Side-chain replacements in a nanobody designed against a ubiquinol-cytochrome C chaperone

Target, the ubiquinol-cytochrome C chaperone from Rhodospirillaceae: MPLPFFQRRRRYEDAAHALYGLLVAKARDGAFYERLGVPDTLDGRYDMIIIHVALLLRRLSLVSPGAPTDRKSPGARLAQEVFDLMFKDMDRNLREMGVSDYKLGKEIKKMARAFYGRAMAYEAGLRDGSLETSLRETVYRTVEADPAQVAGLAAYMRREALSLSKISEDRLFAGGLAFGPVVSADPDPAVAPAFASPPKEA

Starting nanobody (VHH), numbered sequentially along the chain: EVQLVESGGGLVQAGGSLRLSCVASGITGNLDYMAWYRQPPGNERDWVATIMLRLTLYADSVKGRFTVSRDNAKNTLYLQMNSLEPEDTATYYCWDPERNIWGQGTLVTVSS

Structure prediction before any mutation:
Amino acid sequence: MPLPFFQRRRRYEDAAHALYGLLVAKARDGAFYERLGVPDTLDGRYDMIIIHVALLLRRLSLVSPGAPTDRKSPGARLAQEVFDLMFKDMDRNLREMGVSDYKLGKEIKKMARAFYGRAMAYEAGLRDGSLETSLRETVYRTVEADPAQVAGLAAYMRREALSLSKISEDRLFAGGLAFGPVVSADPDPAVAPAFASPPKEA
Amino acid sequence: EVQLVESGGGLVQAGGSLRLSCVASGITGNLDYMAWYRQPPGNERDWVATIMLRLTLYADSVKGRFTVSRDNAKNTLYLQMNSLEPEDTATYYCWDPERNIWGQGTLVTVSS
């Protein structure tokens, strides 16, 4: 096909938009705020988006490398597209809230500075068991968090990191992923149920 | 003691290129999670680029012009900077988030 490059480029953009939409929708789950005590503030809402982007970036970091001649791996290309969408979304949301152009630039730079520190801390915490400490210092930095709530969010992140590791590369590049329920019902969250969602409760 | 030392900064004309190095001394592992930040004169540090395992991520202002890489055998992180612009003038720092350590920085000045 004389246009496979353009088709591949649109594929990454389309997949990124779909993945980002799914993670934002999950980050808005009220249970994070009502049950896990995440502060329901602008900062707390962005923290939940950052967490889900970090989980997705972790999964994309494990995507197989492309051809040896490719300048970037497929995972890195998709990750950059998702990342760019996050900042476009932050810019749009701040403008809709009436943030001035001057303050907007400062807020975006502040969020960018914070994002990479947090994403790296969560990645390290998922590997070495220090995740609860990182969450207390980030998500719960302005509150006296109940240790059970911090542990609950950490357990959610560990479960979702494992669940994401099982999603095929083809599924990811088609823009598909799913997140499980926020609150754990099982005594062993490391072996989470394969359910897409819990039954609707009235 | 673990230290990060940046080098390769200097004066370069707009449109030019530089390669920065960050040598991690006292570390006995891979540089799997590293970042470059820069501090323009009179401003706060801004994120530039990140390595996270096989991922590389870039700030919008440098995407397509800068490339981050590493050589684990030499415990060295690199930042290749092409098509430099005056707004790239800054002190560039590498950062190890796992140990929460920063290098001393290397100054890059891009003249018109």

Every structure and outcome described here is a computational prediction, not a laboratory measurement.

Round 1. The replacement T56N is expected to leave the strength of the complex about unchanged. Thr56, in the binder's CDR2, only grazes target Ala76 and Gln80, and Asn56 keeps just the marginal contact with Gln80. A hydrogen bond from binder Arg54 to the backbone of target Val63 disappears at no evident cost. One small polar side chain seems to serve as well as another here, and the starting design remains the reference.

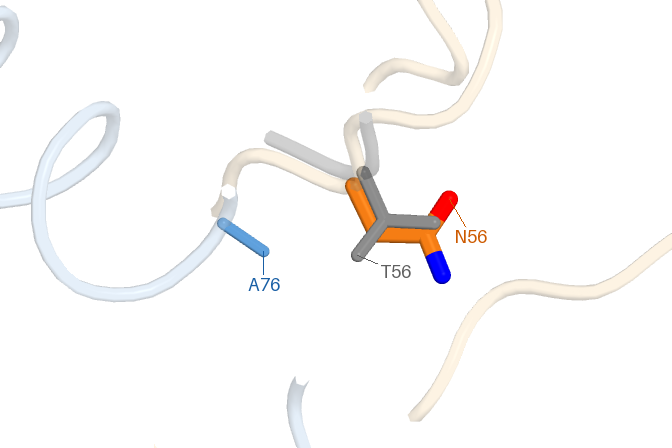
The T56N site beside target Ala76, with the old side chain in gray, the new one in orange and the target residue in blue. Each close-up shows one of several predicted models, with close polar atoms joined by dashes; only those that persist from model to model count as bonds in the text.

Round 2. The binder with I51V is predicted to be comparable to the reference. Ile51 of CDR2 makes only glancing contact with target Met120, and valine, shorter by one carbon, has no persistent partner on the target. The trimmed side chain probably contributes little to the interface. The replacement is not kept.

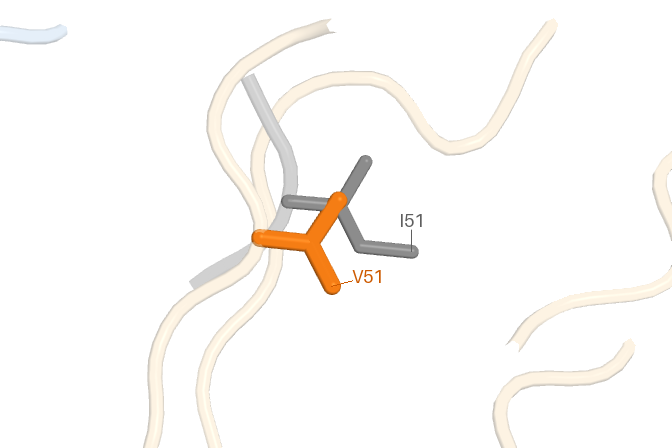
The I51V site, with no target residue near enough to be drawn.

Round 3. When Y33K is introduced, the modelled complex is weaker. In the reference, Tyr33 of CDR1 lies against target Met120, Glu123 and Arg127 and hydrogen-bonds to the last two. The variant cannot be placed reliably, so its contacts are unknown. Lysine could in principle pair with Glu123, but it lacks a broad ring to cover Met120 and may be repelled by Arg127. Tyr33 stays.

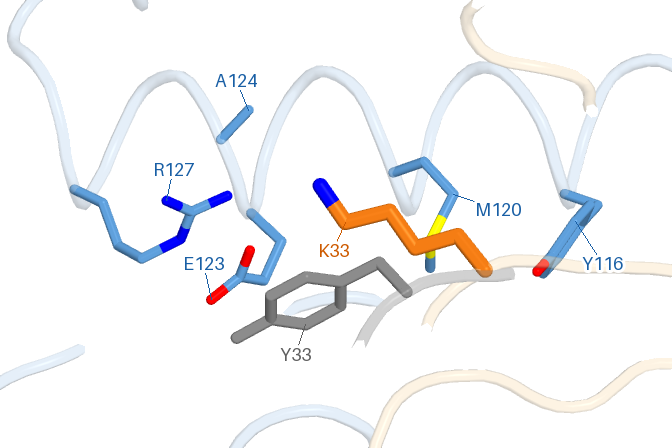
Y33K, shown with target Tyr116, Met120, Glu123, Ala124 and Arg127.

Round 4. L57V is expected to weaken the complex with the target. The binder's Leu57, in CDR2, rests on a helical patch formed by target Ala79, Gln80 and Phe83. No dependable arrangement emerges for the variant. Valine is also hydrophobic, but it is shorter and branches closer to the backbone, so it plausibly fails to reach this patch. The reference is unchanged.

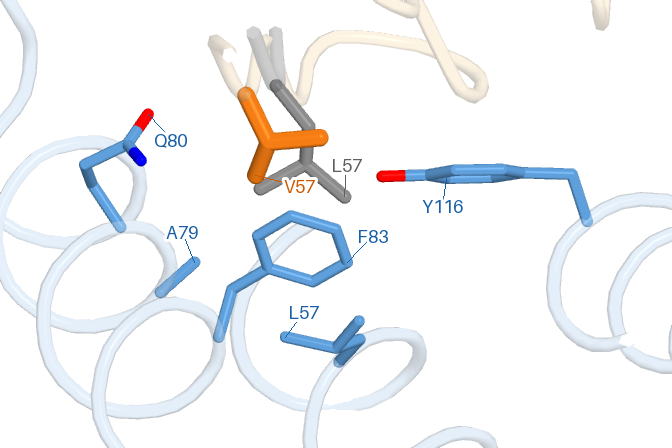
The binder's L57V replacement among target Leu57, Ala79, Gln80, Phe83 and Tyr116.

Round 5. The binder with I51L is computed to be about as good a hit as the reference. Its light contact moves from target Met120 to Tyr116, and binder Arg54 gains a hydrogen bond to the backbone of target Leu62, without apparent benefit. Together with round 2, this suggests that position 51 accepts aliphatic side chains of different shapes. Ile51 is retained.

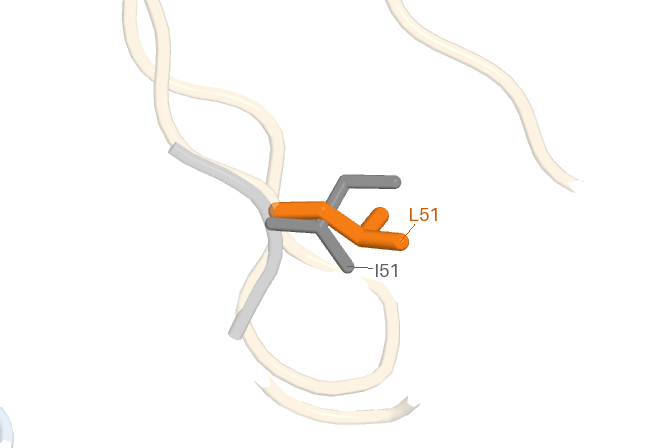
The I51L site, where no target residue lies close enough to appear.

Round 6. When Y58T is introduced, the predicted complex is weaker. Tyr58 of CDR2 leans on target Lys72, while its backbone hydrogen-bonds to target Gln80. The variant's position on the target is uncertain. A backbone bond needs no particular side chain, so the cost may come from losing the ring, which can cover the aliphatic part of a lysine and may steady the local conformation. The replacement is dropped.

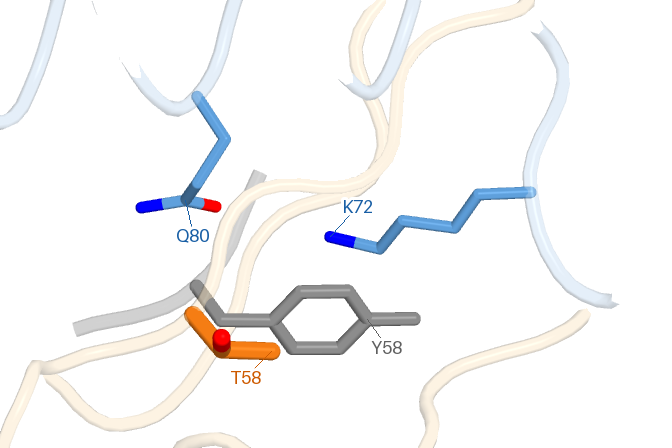
Y58T next to target Lys72 and Gln80.

Round 7. Y33R and R54H together are expected to weaken the complex. They remove the CDR1 ring that contacts target Met120, Glu123 and Arg127, and the CDR2 arginine that hydrogen-bonds to the backbone of target Val63. No trustworthy contacts are available for either new residue. The result resembles that of Y33K, which also puts a flexible cation at position 33, but the two replacements cannot be judged separately. Neither is kept.

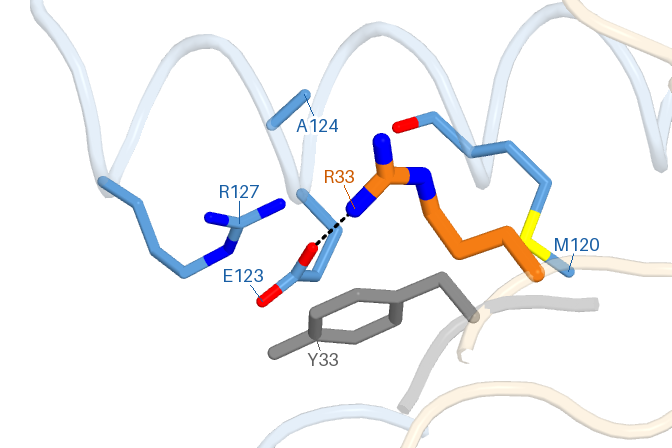
The Y33R replacement with target Met120, Glu123, Ala124 and Arg127.

Round 8. The binder with I51F and R54H is predicted to be a weaker hit than the reference. Beforehand, Ile51 brushes target Met120 and Arg54 reaches the backbone of target Val63; afterwards, the binding geometry is unresolved. Phenylalanine may be too bulky for a site that tolerates valine and leucine, or histidine too short to stand in for arginine. Neither is tested alone, so the cause remains open, and the reference stands.

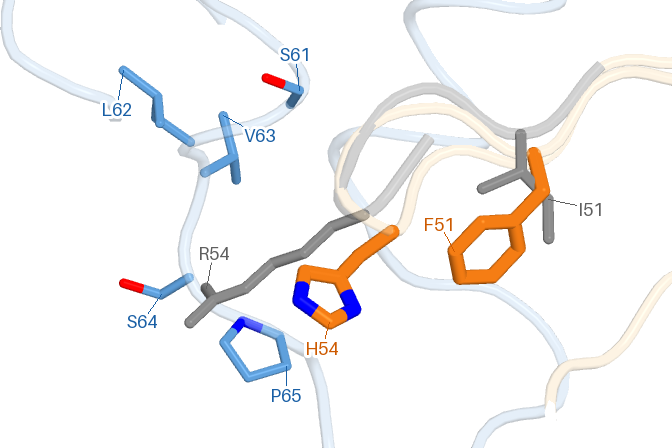
R54H and I51F, shown with the target segment from Ser61 to Pro65.

Round 9. When L53I and L55E are introduced into CDR2, the modelled complex is far weaker. Binder Leu53 touches target Ser61, whereas Leu55 nestles among target Leu57, Leu60, Ser61, Ala76 and Ala79, a largely nonpolar pocket between helices. The variant has no reliable placement. Burying a carboxylate there would be costly, which makes L55E the likelier cause, although L53I may contribute. Both are discarded.

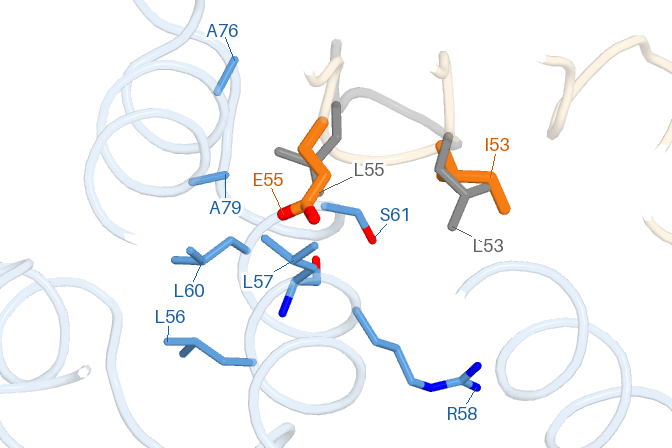
L55E and L53I laid onto the earlier design's pose, with target residues including Leu57, Leu60, Ser61, Ala76 and Ala79.

Round 10. E98D is expected to strengthen the complex with the target. Glu98 of CDR3 sits against target Ala124 and forms a salt bridge with target Arg127; Asp98 keeps the bridge and gives up the Ala124 contact. The contacts alone do not explain the gain, though a shorter acid may lose less freedom of motion on pairing. The E98D design becomes the reference.

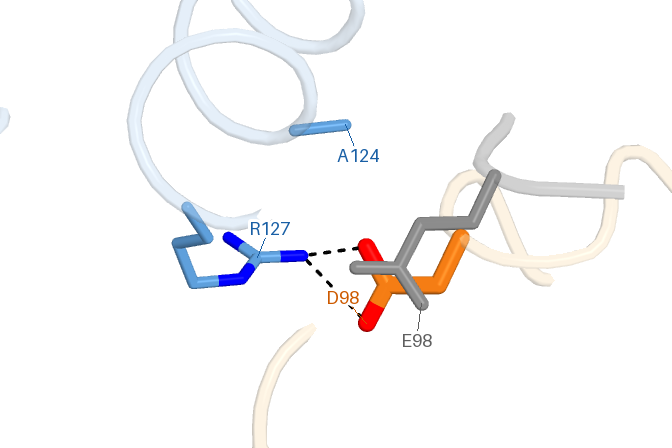
E98D beside target Ala124 and Arg127.

Round 11. The binder with T50M and Y58W, both in CDR2, is predicted to be a stronger hit than the reference. Thr50 touches and hydrogen-bonds to target Tyr116 in the reference, whereas the longer, nonpolar Met50 spans target Phe83, Ala112 and Tyr116. Trp58 preserves the backbone bond to target Gln80. The binder also shifts, so that its Met52 and Pro97 meet Tyr116 and its Ile51 backbone hydrogen-bonds to that residue. In exchange, binder Tyr33 leaves target Arg127, and binder Glu44 and Asp46 lose salt bridges to target Arg113. Closer packing around Tyr116 plausibly outweighs these losses, but neither replacement can be credited alone. Both join E98D in the new reference.

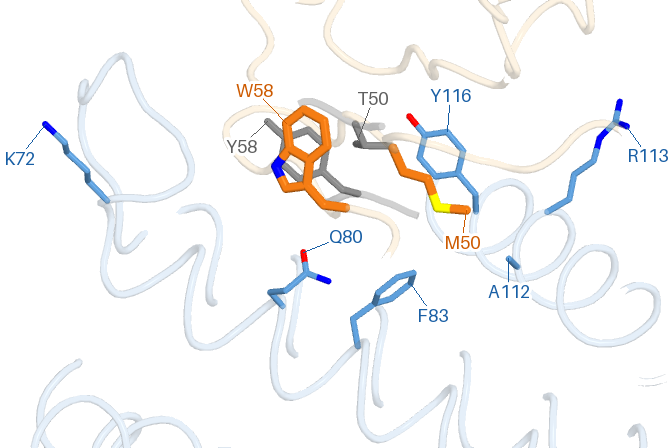
T50M and Y58W with target Lys72, Gln80, Phe83, Ala112, Arg113 and Tyr116.

Round 12. When A35P and L55S are introduced, the computed complex is far weaker. Ala35 of CDR1 lies against target Tyr116, and Leu55 of CDR2 still fills the pocket around target Leu60 and Ala76. The variant's contacts cannot be assigned with confidence. Small, polar serine would leave that pocket underfilled, echoing round 9, but proline could also distort the backbone next to Tyr116. Neither replacement is carried forward.

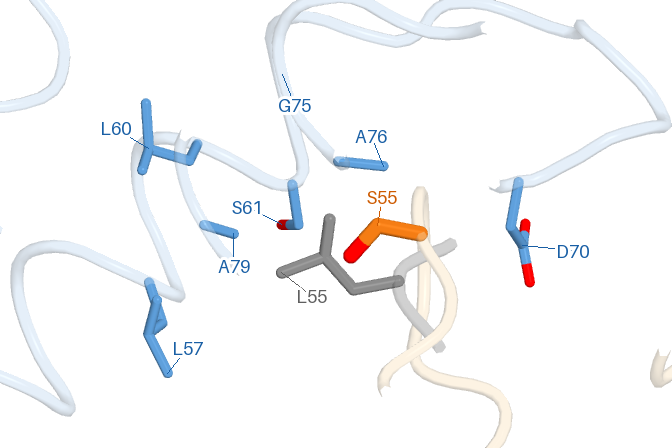
L55S laid onto the earlier design's pose, with target residues including Leu57, Leu60, Ser61, Ala76 and Ala79.

Round 13. Y33L is expected to weaken the complex. Binder Tyr33 now covers target Met120 and Glu123, whereas Leu33 finds no lasting contact. The binder moves, losing the bond from its Met34 backbone to target Tyr116, the contact of its Ala35 with the same residue, and that of its framework Asp46 with target Lys109. Hydrophobicity alone therefore seems insufficient at position 33, and the reference is kept.

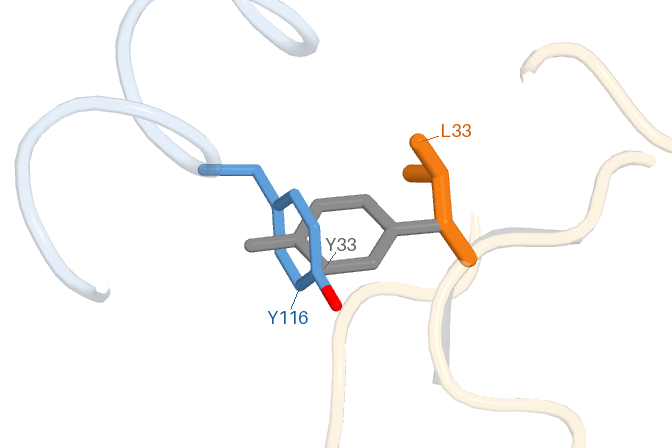
Y33L near target Tyr116, with the old binder laid onto the new pose.

Round 14. The binder with A35Y is predicted to be a weaker hit than the reference. Where Ala35 simply touches target Tyr116, Tyr35 contacts both Tyr116 and Met120 and hydrogen-bonds to the Tyr116 backbone. The binder repositions, bringing its Tyr33 onto target Arg127, its Trp47 onto Tyr116 and its Glu44 into a salt bridge with target Arg113. However, binder Met50 parts from target Phe83 and Tyr116, and binder Met34 loses its backbone bond to Tyr116. The larger side chain appears to displace interactions worth more than those it adds, and Ala35 stays.

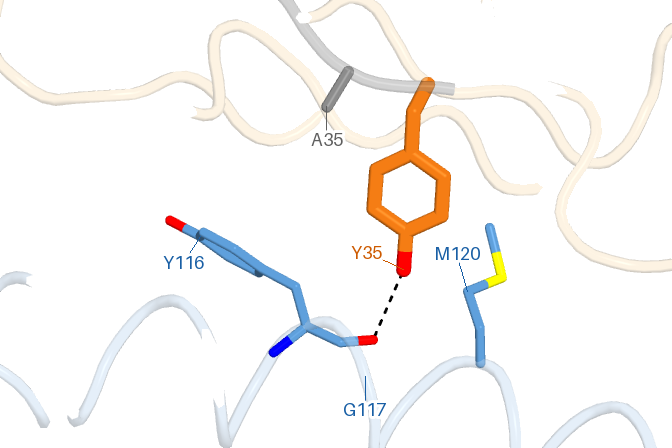
A35Y with target Tyr116, Gly117 and Met120.

Round 15. When Y33E is introduced, the modelled complex is far weaker. The binder loses its ring over target Met120 and Glu123, and no well-defined binding arrangement remains. Glutamate would also bring a negative charge close to Glu123, which may explain why it fares worse than leucine. The reference is unchanged.

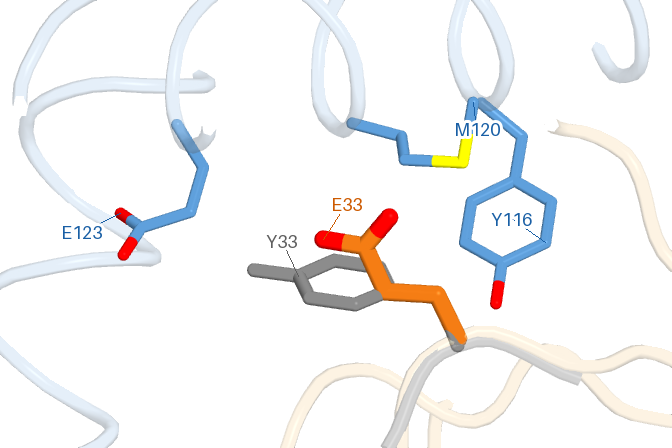
Y33E laid onto the earlier design's pose, with target Tyr116, Met120 and Glu123.

Round 16. Y33W is expected to strengthen the complex greatly. Binder Trp33 keeps the tyrosine's contacts with target Met120 and Glu123 and extends along the helix to Tyr116 and Ala119. Elsewhere, binder Glu44 gains a salt bridge with target Lys106, binder Met52 reaches target Leu57, and binder Leu53 reaches Glu123, while binder Met50 loses target Phe83. Given the results with lysine, leucine and glutamate, this site appears to favor a broad aromatic surface, which the indole supplies more fully than tyrosine. The replacement is kept.

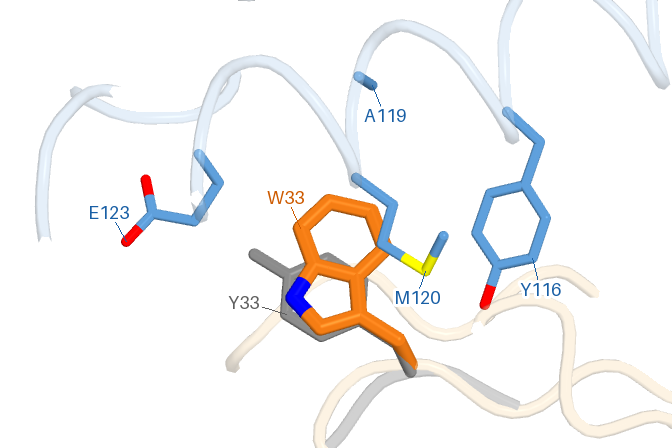
Y33W against target Tyr116, Ala119, Met120 and Glu123.

The best design overall carries Y33W, T50M, Y58W and E98D. Its interface is modelled with confidence, and it is predicted to bind far better than the starting nanobody.

Final sequence: EVQLVESGGGLVQAGGSLRLSCVASGITGNLDWMAWYRQPPGNERDWVAMIMLRLTLWADSVKGRFTVSRDNAKNTLYLQMNSLEPEDTATYYCWDPDRNIWGQGTLVTVSS

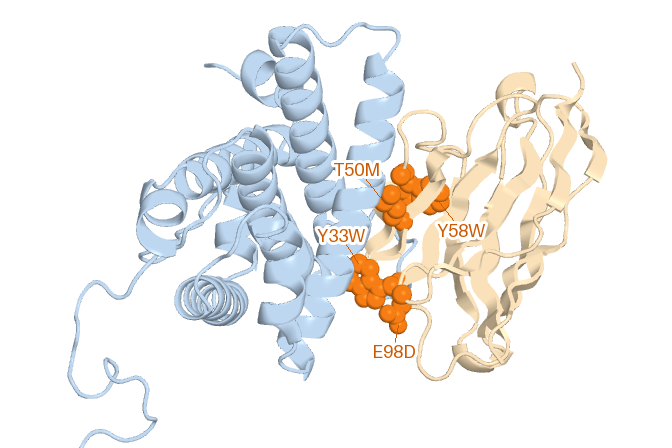
The whole final complex, with the target in pale blue, the binder in pale orange and the side chains that differ from the start as orange spheres.

The predictions favor a binder that covers two largely nonpolar areas of this target. The first is the helical face from target Ala112 to Glu123, centered on Tyr116. It is best served by a large aromatic residue at binder position 33, preferably tryptophan, and a small one at 35, with support from Trp95, Pro97 and the backbones of Met34 and Ile51. Methionine at 50 also lies on this face and is favored together with tryptophan at 58, although the two are tested only as a pair. The second area comprises target Leu57, Leu60, Ala76, Ala79 and Phe83, and appears to suit leucines at binder positions 55 and 57.

Around these areas, binder Glu44 and Lys63 pair with target Lys106 and Asp84, respectively, though neither is varied. Aspartate is preferred to glutamate at binder position 98, where it finally rests on target Met120 without the earlier salt bridge. Positions 51 and 56 tolerate the conservative replacements tried. The predictions disfavor charged or aliphatic residues at 33, a bulky ring at 35, a shorter side chain at 57 and loss of the ring at 58. On the evidence of paired replacements only, they also argue against a charged or small polar residue at 55.